Side-chain substitutions in a minibinder against FabZ

A binder to this site on FabZ, the 3-hydroxyacyl-[acyl-carrier-protein] dehydratase of Gammaproteobacteria, has to cover a largely nonpolar surface that is interrupted by acidic side chains and exposed backbone. Burying hydrocarbon is generally favorable, but a polar group that loses its water needs a new partner. The problem is to meet both demands within one closely fitting interface.

The target sequence is: MAIELDILKIQALLPHRYPFLLVDKVIACEAGSRLLAIKNVTYSEPFFEGYFPNKPIMSGVLILEAMAQTAGLLGFESAGGKPKDIICYLVGIDKAKFKRPVVPGDQLMIEARFLKHKHNLWLYECQASVDGKFVASAEIRYATVLLNLSKHKKGR

The starting minibinder, 68 residues long, is: DRITMQMIKMIAKLVYLLYKSGFDVVEDQILGGRRYIFVPEGDKVVVKRENDDGSFTEVYSYDDSSDQ

A model of the two together, with the target as the first chain:
């Protein structure tokens, strides 16, 4: 069964807010395995600001951020929600590829797949496409860190 | 202005992580009405803002110590 997340449910999982939250909707999630998200690219976004933007292209760096957020959503949804005492840090990007430009009017389809988990390191593969055509891919590495802000039972 | 600085920090980290993986990118963005260039230099990414007179001022940098 496909699990859909609207923006309010996404905001419950990710700490990002406007204008840093790039993922608009989750249209499928297989917990522990994969998640498919949507980013609608519009000309009103702050990273298209410019006097004479002779190429209003969403930079590959921002596509990577959207992929990292998608991987984060897979991780938190698979864990049953955002853990209260854990922070996830993006700590690595590997095997980045960029093939096609992304422009206003495009809808990015971003899939995150779980690859492996060792200790506090979580590895995901992300792939982005527009109209079924490959745009970009990367491996995304997160580290989880337990917040020891007060005395808590450490059960998980 | 706070939003601009938060965007700068996010982009700098991403450019840095790409740079560490061997993907050398110079990012050029207009944020909050000013141009910023994100340049891998040595062990870090340096962020330079274009001033009104066309000169550049370093306003931020990101390296391994930035993730505490």
């Amino acid at each position: 069964m496909a699990i859909e997340l609207d923006i309010l449910k996404i905001q419950a999982l990710l700490p990002h807010r406007y204008p840093f939250l790039l993922v608009d909707k989750v249209i499928a999630c297989e917990a522990g395995s994969r998640l498919l998200a949507i980013k609608n690219v519009t000309y009103s976004e702050p990273f298209f600001e410019g006097y004479f933007p002779n190429k209003p292209i969403m930079s590959g760096v921002l596509i990577l951020e959207a992929m990292a957020q998608t991987a984060g959503l897979l991780g938190f949804e698979s864990a049953g929600g955002k853990p209260k005492d854990i922070i996830c840090y993006l700590v690595g990007i590997d095997k980045a590829k960029f093939k096609r430009p992304v422009v206003p009017g495009d809808q990015l389809m971003i899939e995150a797949r779980f690859l492996k988990h060792k200790h506090n390191l979580w590895l995901y593969e992300c792939q982005a496409s527009v109209d079924g055509k490959f745009v970009a891919s990367a491996e995304i590495r997160y580290a989880t860190v337990l917040l020891n802000l007060s005395k808590h039972k450490k059960g998980r | 202005d706070r939003i601009t600085m938060q965007m700068i920090k996010m982009i700098a980290k991403l450019v840095y992580l790409l740079y560490k993986s061997g993907f050398d990118v110079v990012e050029d963005q207009i944020l909050g009405g000013r141009r910023y260039i994100f340049v891998p230099e040595g062990d870090k990414v340096v962020v330079k803002r274009e001033n009104d007179d066309g000169s550049f001022t370093e306003v931020y940098s990101y390296d391994d110590s930035s993730d505490q």

Nothing here is measured in a laboratory: the structures are predicted, and each effect is judged from how a model scores the interface.

In the starting model, the binder's first helix runs from target P19 and F20, past the target helix bearing V61, L64 and E65, to the target strand from L90 to I93. The binder's first strand and the following loop meet target S59, E49 and G50. Each round alters the working design, meaning the best-scoring sequence so far, and is compared with it.

The first round makes M10E, and the variant scores below the starting design. Binder M10, in the first helix, rests against target E65. The glutamate reaches target F20 but also brings its negative charge close to E65, and binder G32 loses its backbone hydrogen bond to target E49. Repulsion between the carboxylates is a likely cost that neutral methionine avoids.

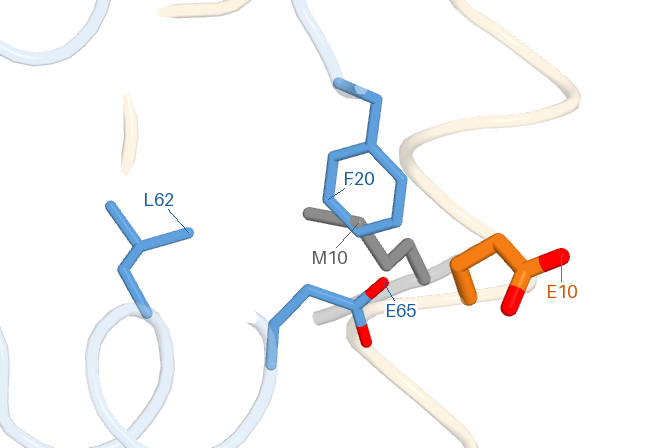
M10E beside target F20, L62 and E65, with the old side chain in gray, the new one in orange and target residues in blue. Throughout, dashed lines are the polar contacts of just the one model drawn; the description keeps to bonds found in a majority of the models.

With L17F, further along the helix, predicted affinity falls. Binder L17 lies across target L90, V91, G92 and I93, and phenylalanine touches the same residues. The contacts therefore do not explain the loss, although a flat, rigid ring may fit this strand less comfortably than leucine.

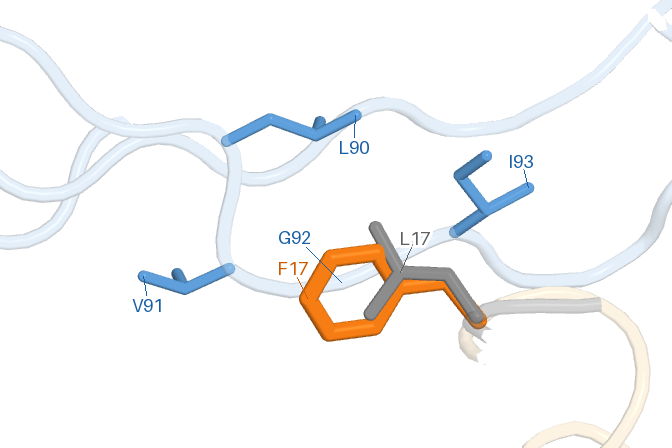
L17F with target L90, V91, G92 and I93.

The pair L17M and G32H also scores below the working design. Methionine keeps leucine's contacts with target V91, G92 and I93 but gives up L90, while histidine in the binder loop preserves the backbone hydrogen bond to target E49. Either the reduced packing or the loss of glycine's conformational freedom could be responsible.

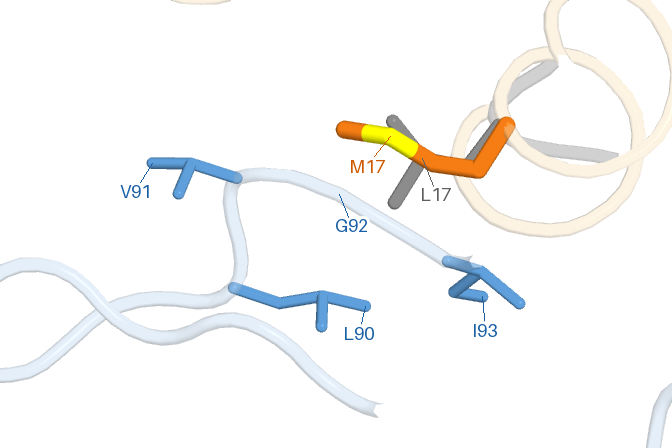
L17M with target L90, V91, G92 and I93.

Next, I3T and I11V are made together in the helix, and predicted affinity falls. Threonine touches target P19 as isoleucine does, and binder position 11 only grazes target V61 and L62 with either side chain. Both substitutions remove hydrocarbon, which may matter, but the unchanged contacts offer no clear cause.

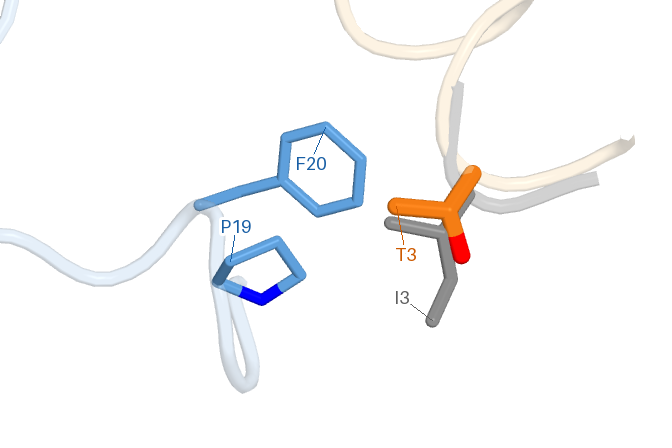
I3T near target P19 and F20.

L14R scores below the working design. Leucine at this helical position packs against target V61 and E65. Arginine retains V61, adds target L64 and L90, and forms a salt bridge with E65. Presumably the ion pair does not repay the cost of stripping water from a charged group among nonpolar neighbors, so a richer set of contacts need not mean a more favorable prediction.

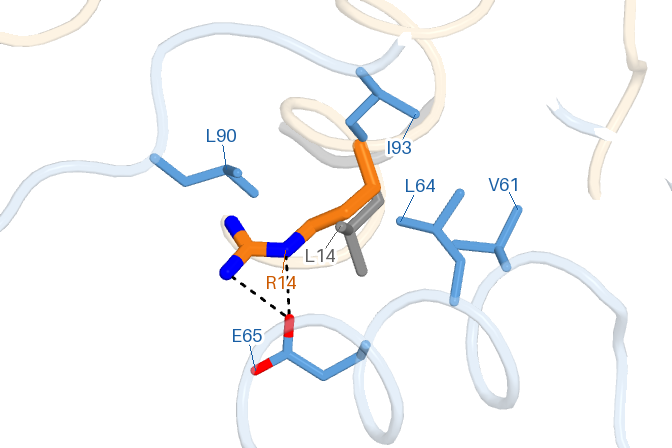
L14R among target V61, L64, E65, L90 and I93.

The sixth round makes L17I, and predicted affinity falls sharply. Isoleucine keeps target L90 and G92 but loses V91 and I93. The effect spreads along the helix: binder K13 loses both its packing and its backbone hydrogen bond with target L90, binder M10 shifts from target E65 to F20, and binder L18 picks up target I93. Isoleucine branches closer to the backbone than leucine and may change how the helix sits. Together with the phenylalanine and methionine variants, this suggests that position 17 needs a particular shape as well as hydrophobicity.

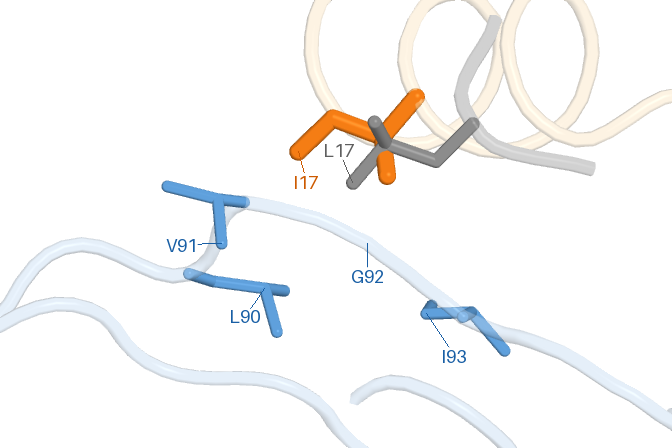
L17I with target L90, V91, G92 and I93.

Q29F and V39S together score above the working design. Binder Q29, on the first strand, only brushes target F47, S59 and L62, whereas phenylalanine packs against all of them and V61. Binder position 39, on the second strand, has no lasting target contact in either form, and binder L14 loses its contact with target E65. An aromatic ring filling a mostly nonpolar patch is the likelier explanation, although neither substitution is tested alone. Both pass into the working design.

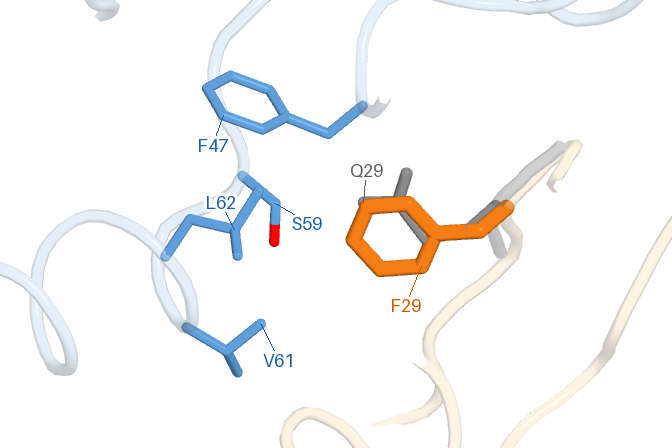
Q29F with target F47, S59, V61 and L62.

I8V leaves predicted affinity essentially unchanged. Neither side chain at this helical position steadily touches the target, which fits the neutral result, although binder L14 regains its contact with target E65. The working design keeps I8.

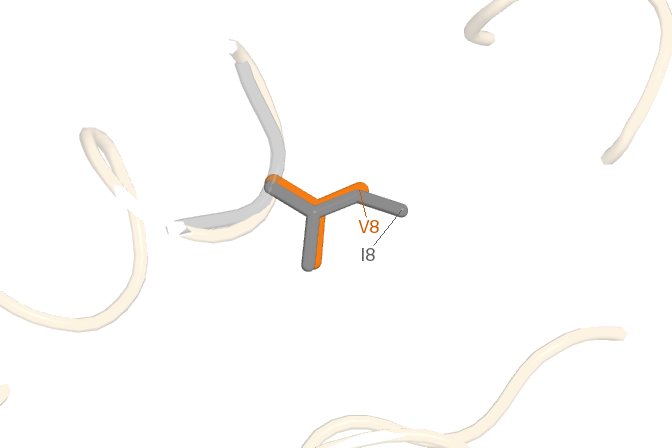
I8V, with no target residue close enough to be drawn.

The combination of M10N and S21V scores far below the working design. Asparagine trades methionine's contact with target E65 for F20, while binder position 21, later in the helix, stays at the fringe of target I93 and D94. Elsewhere, binder Q6, L17 and F29 lose target F20, V91 and V61 respectively, and binder M7, L14 and L18 gain target P19, E65 and F98. Asparagine is uncharged, so repulsion cannot account for both results at position 10. A need for a long, nonpolar side chain would fit both, though S21V may contribute here.

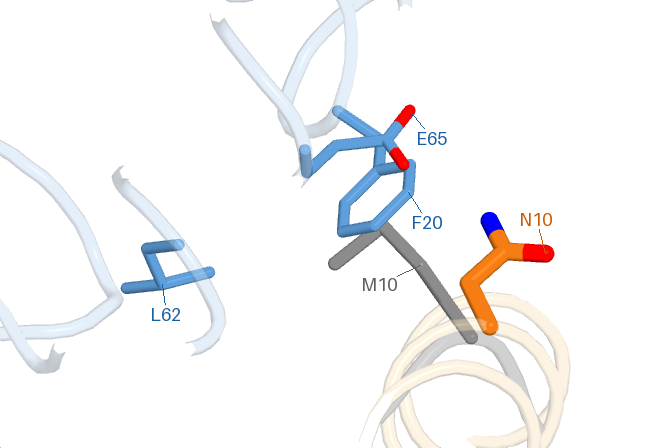
M10N beside target F20, L62 and E65.

Predicted affinity falls with F23I and E27Y. Binder F23, in the loop after the helix, packs against target A96 in the working design, and isoleucine hardly reaches it. On the first strand, tyrosine keeps the contact of binder E27 with target V61 but loses its hydrogen bond to target S59. Nearby, binder F29 loses target F47 and V61, so the bulky tyrosine may disturb its neighbor as well as remove a polar link. The two substitutions cannot be separated.

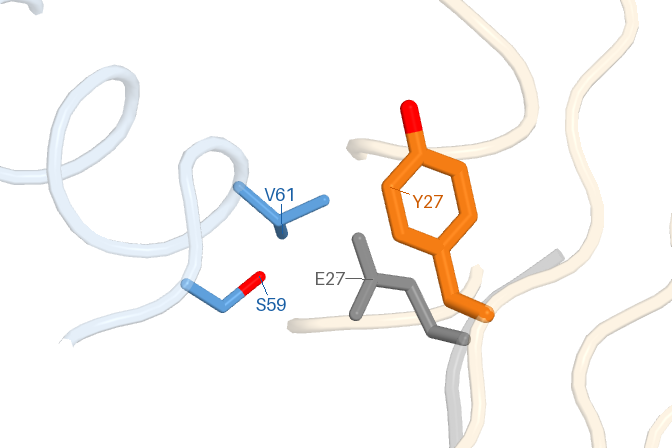
E27Y with target S59 and V61.

The eleventh round pairs M7N with F23H and scores far below the working design. Binder M7 packs from the helix against target F20 and P46, and asparagine retains only F20. Histidine at binder position 23 makes little contact with target A96. A short amide seems a poor match for the nonpolar rings around position 7, but either loss of packing could contribute.

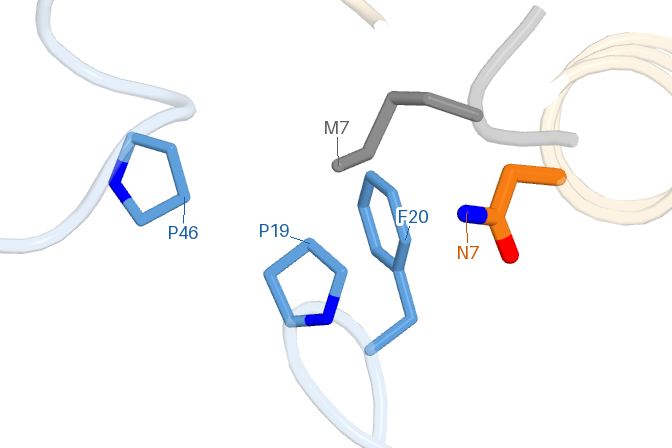
M7N near target P19, F20 and P46.

When F23Q is made alone, predicted affinity rises. Glutamine preserves the packing against target A96 and adds a hydrogen bond to that residue's backbone. Its flexible chain appears able to deliver an amide to a polar group that phenylalanine can only cover, a bond that neither isoleucine nor histidine makes in the earlier rounds. Q23 is carried forward.

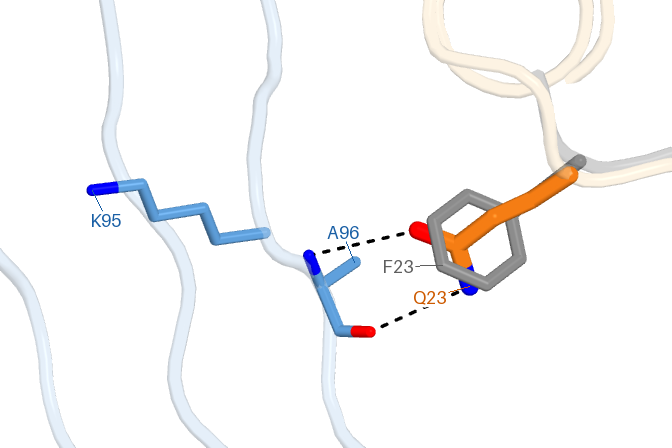
F23Q beside target K95 and A96.

T4V scores level with the working design. This position near the start of the helix has no persistent target contact as threonine or valine, so exchanging a hydroxyl for a methyl group has little to act on. The variant is set aside.

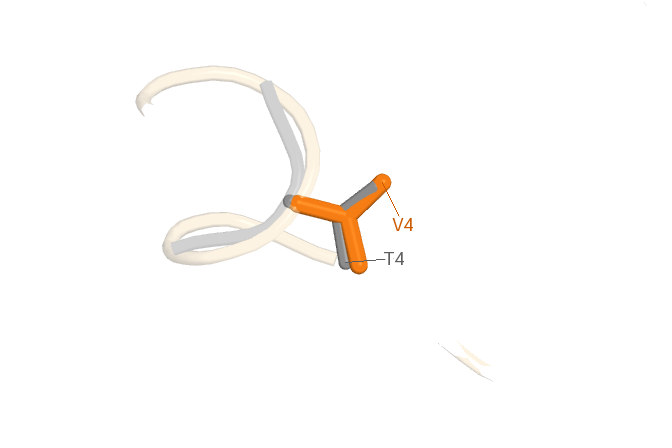
T4V, with no target residue near enough to be shown.

At the binder's C terminus, Q68R makes no appreciable difference to predicted affinity. Neither residue holds a steady contact with the target in this comparison, so the added charge apparently finds no partner. Q68 stays.

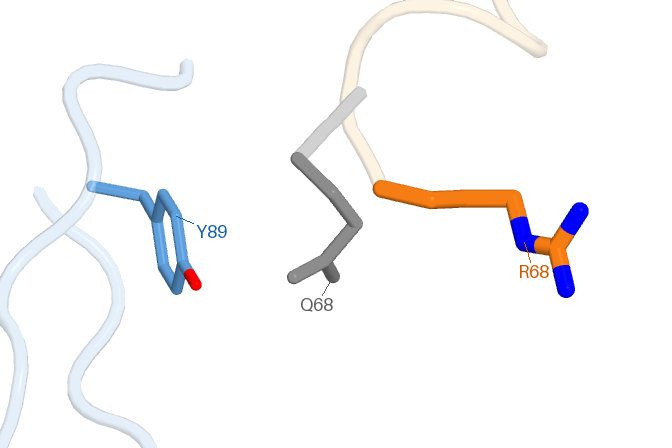
Q68R with target Y89.

I3P, L31K and G33K together score below the working design. Binder L31, on the first strand, only skims target E49, whereas lysine packs against it and forms a salt bridge. However, K33 loses the backbone hydrogen bond that binder G33 makes to the same glutamate, and proline at position 3 gives up target P19. Binder F29 also loses target S59, V61 and L62. The new ion pair seems too little to offset these losses, which cannot be assigned to any one substitution.

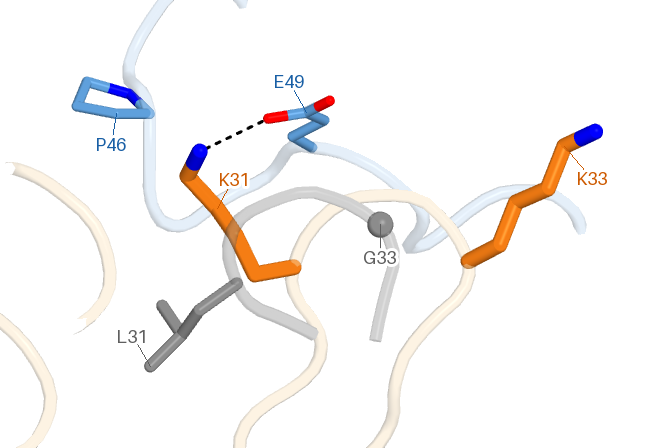
L31K and G33K near target P46 and E49.

With R2H, T4V and D28V, predicted affinity holds about steady. The two helical positions remain clear of the target, and valine on the first strand comes only marginally within reach of target Y51, where aspartate has no stable contact. Binder Q23 loses its packing against target A96 without evident cost. The working design is unchanged.

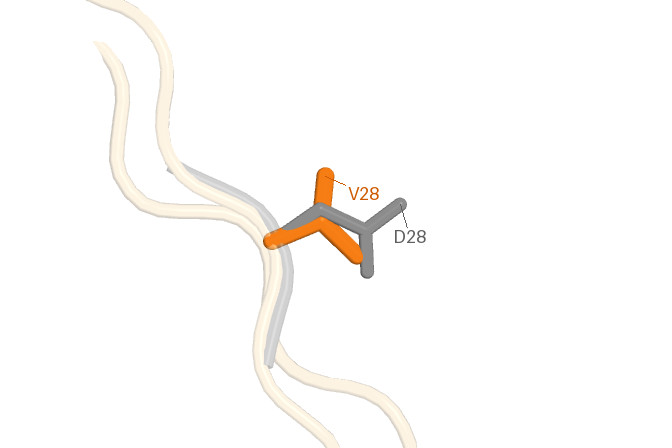
D28V, with no target residue close enough to be drawn.

T4V, M7F and K13I, all in the first helix, score above the working design. Binder M7 by now packs only against target F20, while phenylalanine reaches P19, F20 and P46. V4 stays out of contact, and I13 gives up the lysine's packing and backbone hydrogen bond with target L90. Since T4V is neutral alone and aromatic rings pack well against proline and phenylalanine, M7F is the plausible source of the gain, but it is not isolated from K13I. All three substitutions are kept.

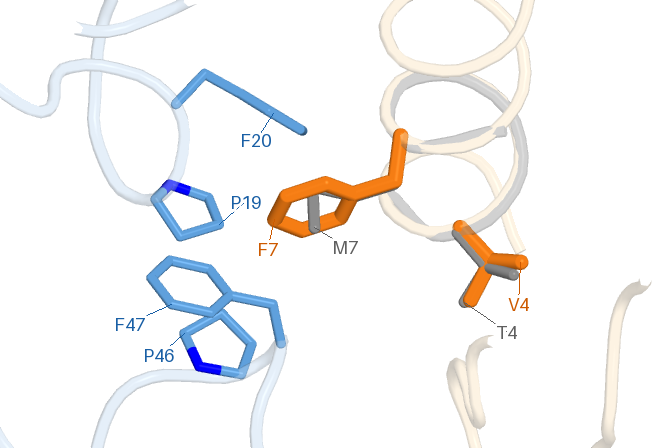
M7F and T4V with target P19, F20, P46 and F47.

This last variant is the best overall and scores far above the start. It carries T4V, M7F, K13I, F23Q, Q29F and V39S, and its interface is predicted with confidence. In the final model, binder Q68 also touches target Y89 and hydrogen bonds to the backbone of target L90, although no round establishes the value of these contacts.

The final sequence is: DRIVMQFIKMIAILVYLLYKSGQDVVEDFILGGRRYIFSPEGDKVVVKRENDDGSFTEVYSYDDSSDQ

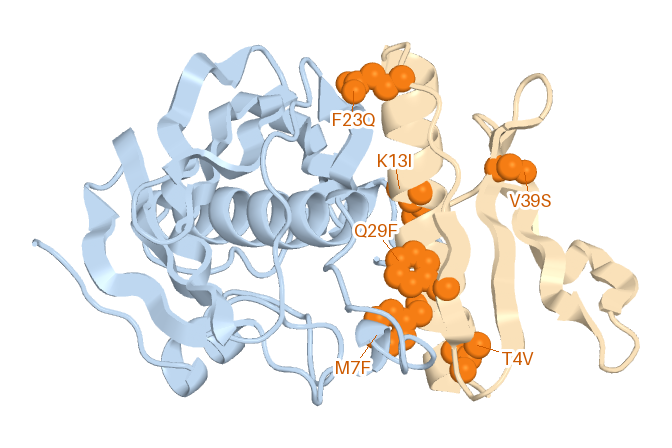
The whole final complex, with the target in pale blue, the binder in pale orange and side chains that differ from the start as orange spheres.

For this target, the predictions favor nonpolar packing of the right shape, bordered by hydrogen bonds. On the binder, that means phenylalanine at position 7 against target P19, F20 and P46, and another at position 29 against target F47, S59, V61 and L62, though each is tested only alongside other substitutions. The helix does best with methionine at 10, leucine at 14 and especially leucine at 17, across the target strand, and probably with isoleucine at 3. The favored polar links run from binder Q23 to the backbone of target A96, from binder E27 to target S59, and from the backbones of binder G32 and G33 to target E49. Binder positions 2, 4, 8, 28 and 68 tolerate the changes tried.

The predictions disfavor an acid beside target E65, a beta-branched or aromatic residue at binder position 17, and variants with short polar side chains at 7 or 10 or without the loop glycines. They also give no support to chasing the target's glutamates with positive charge, since both variants that gain a salt bridge fall in predicted affinity.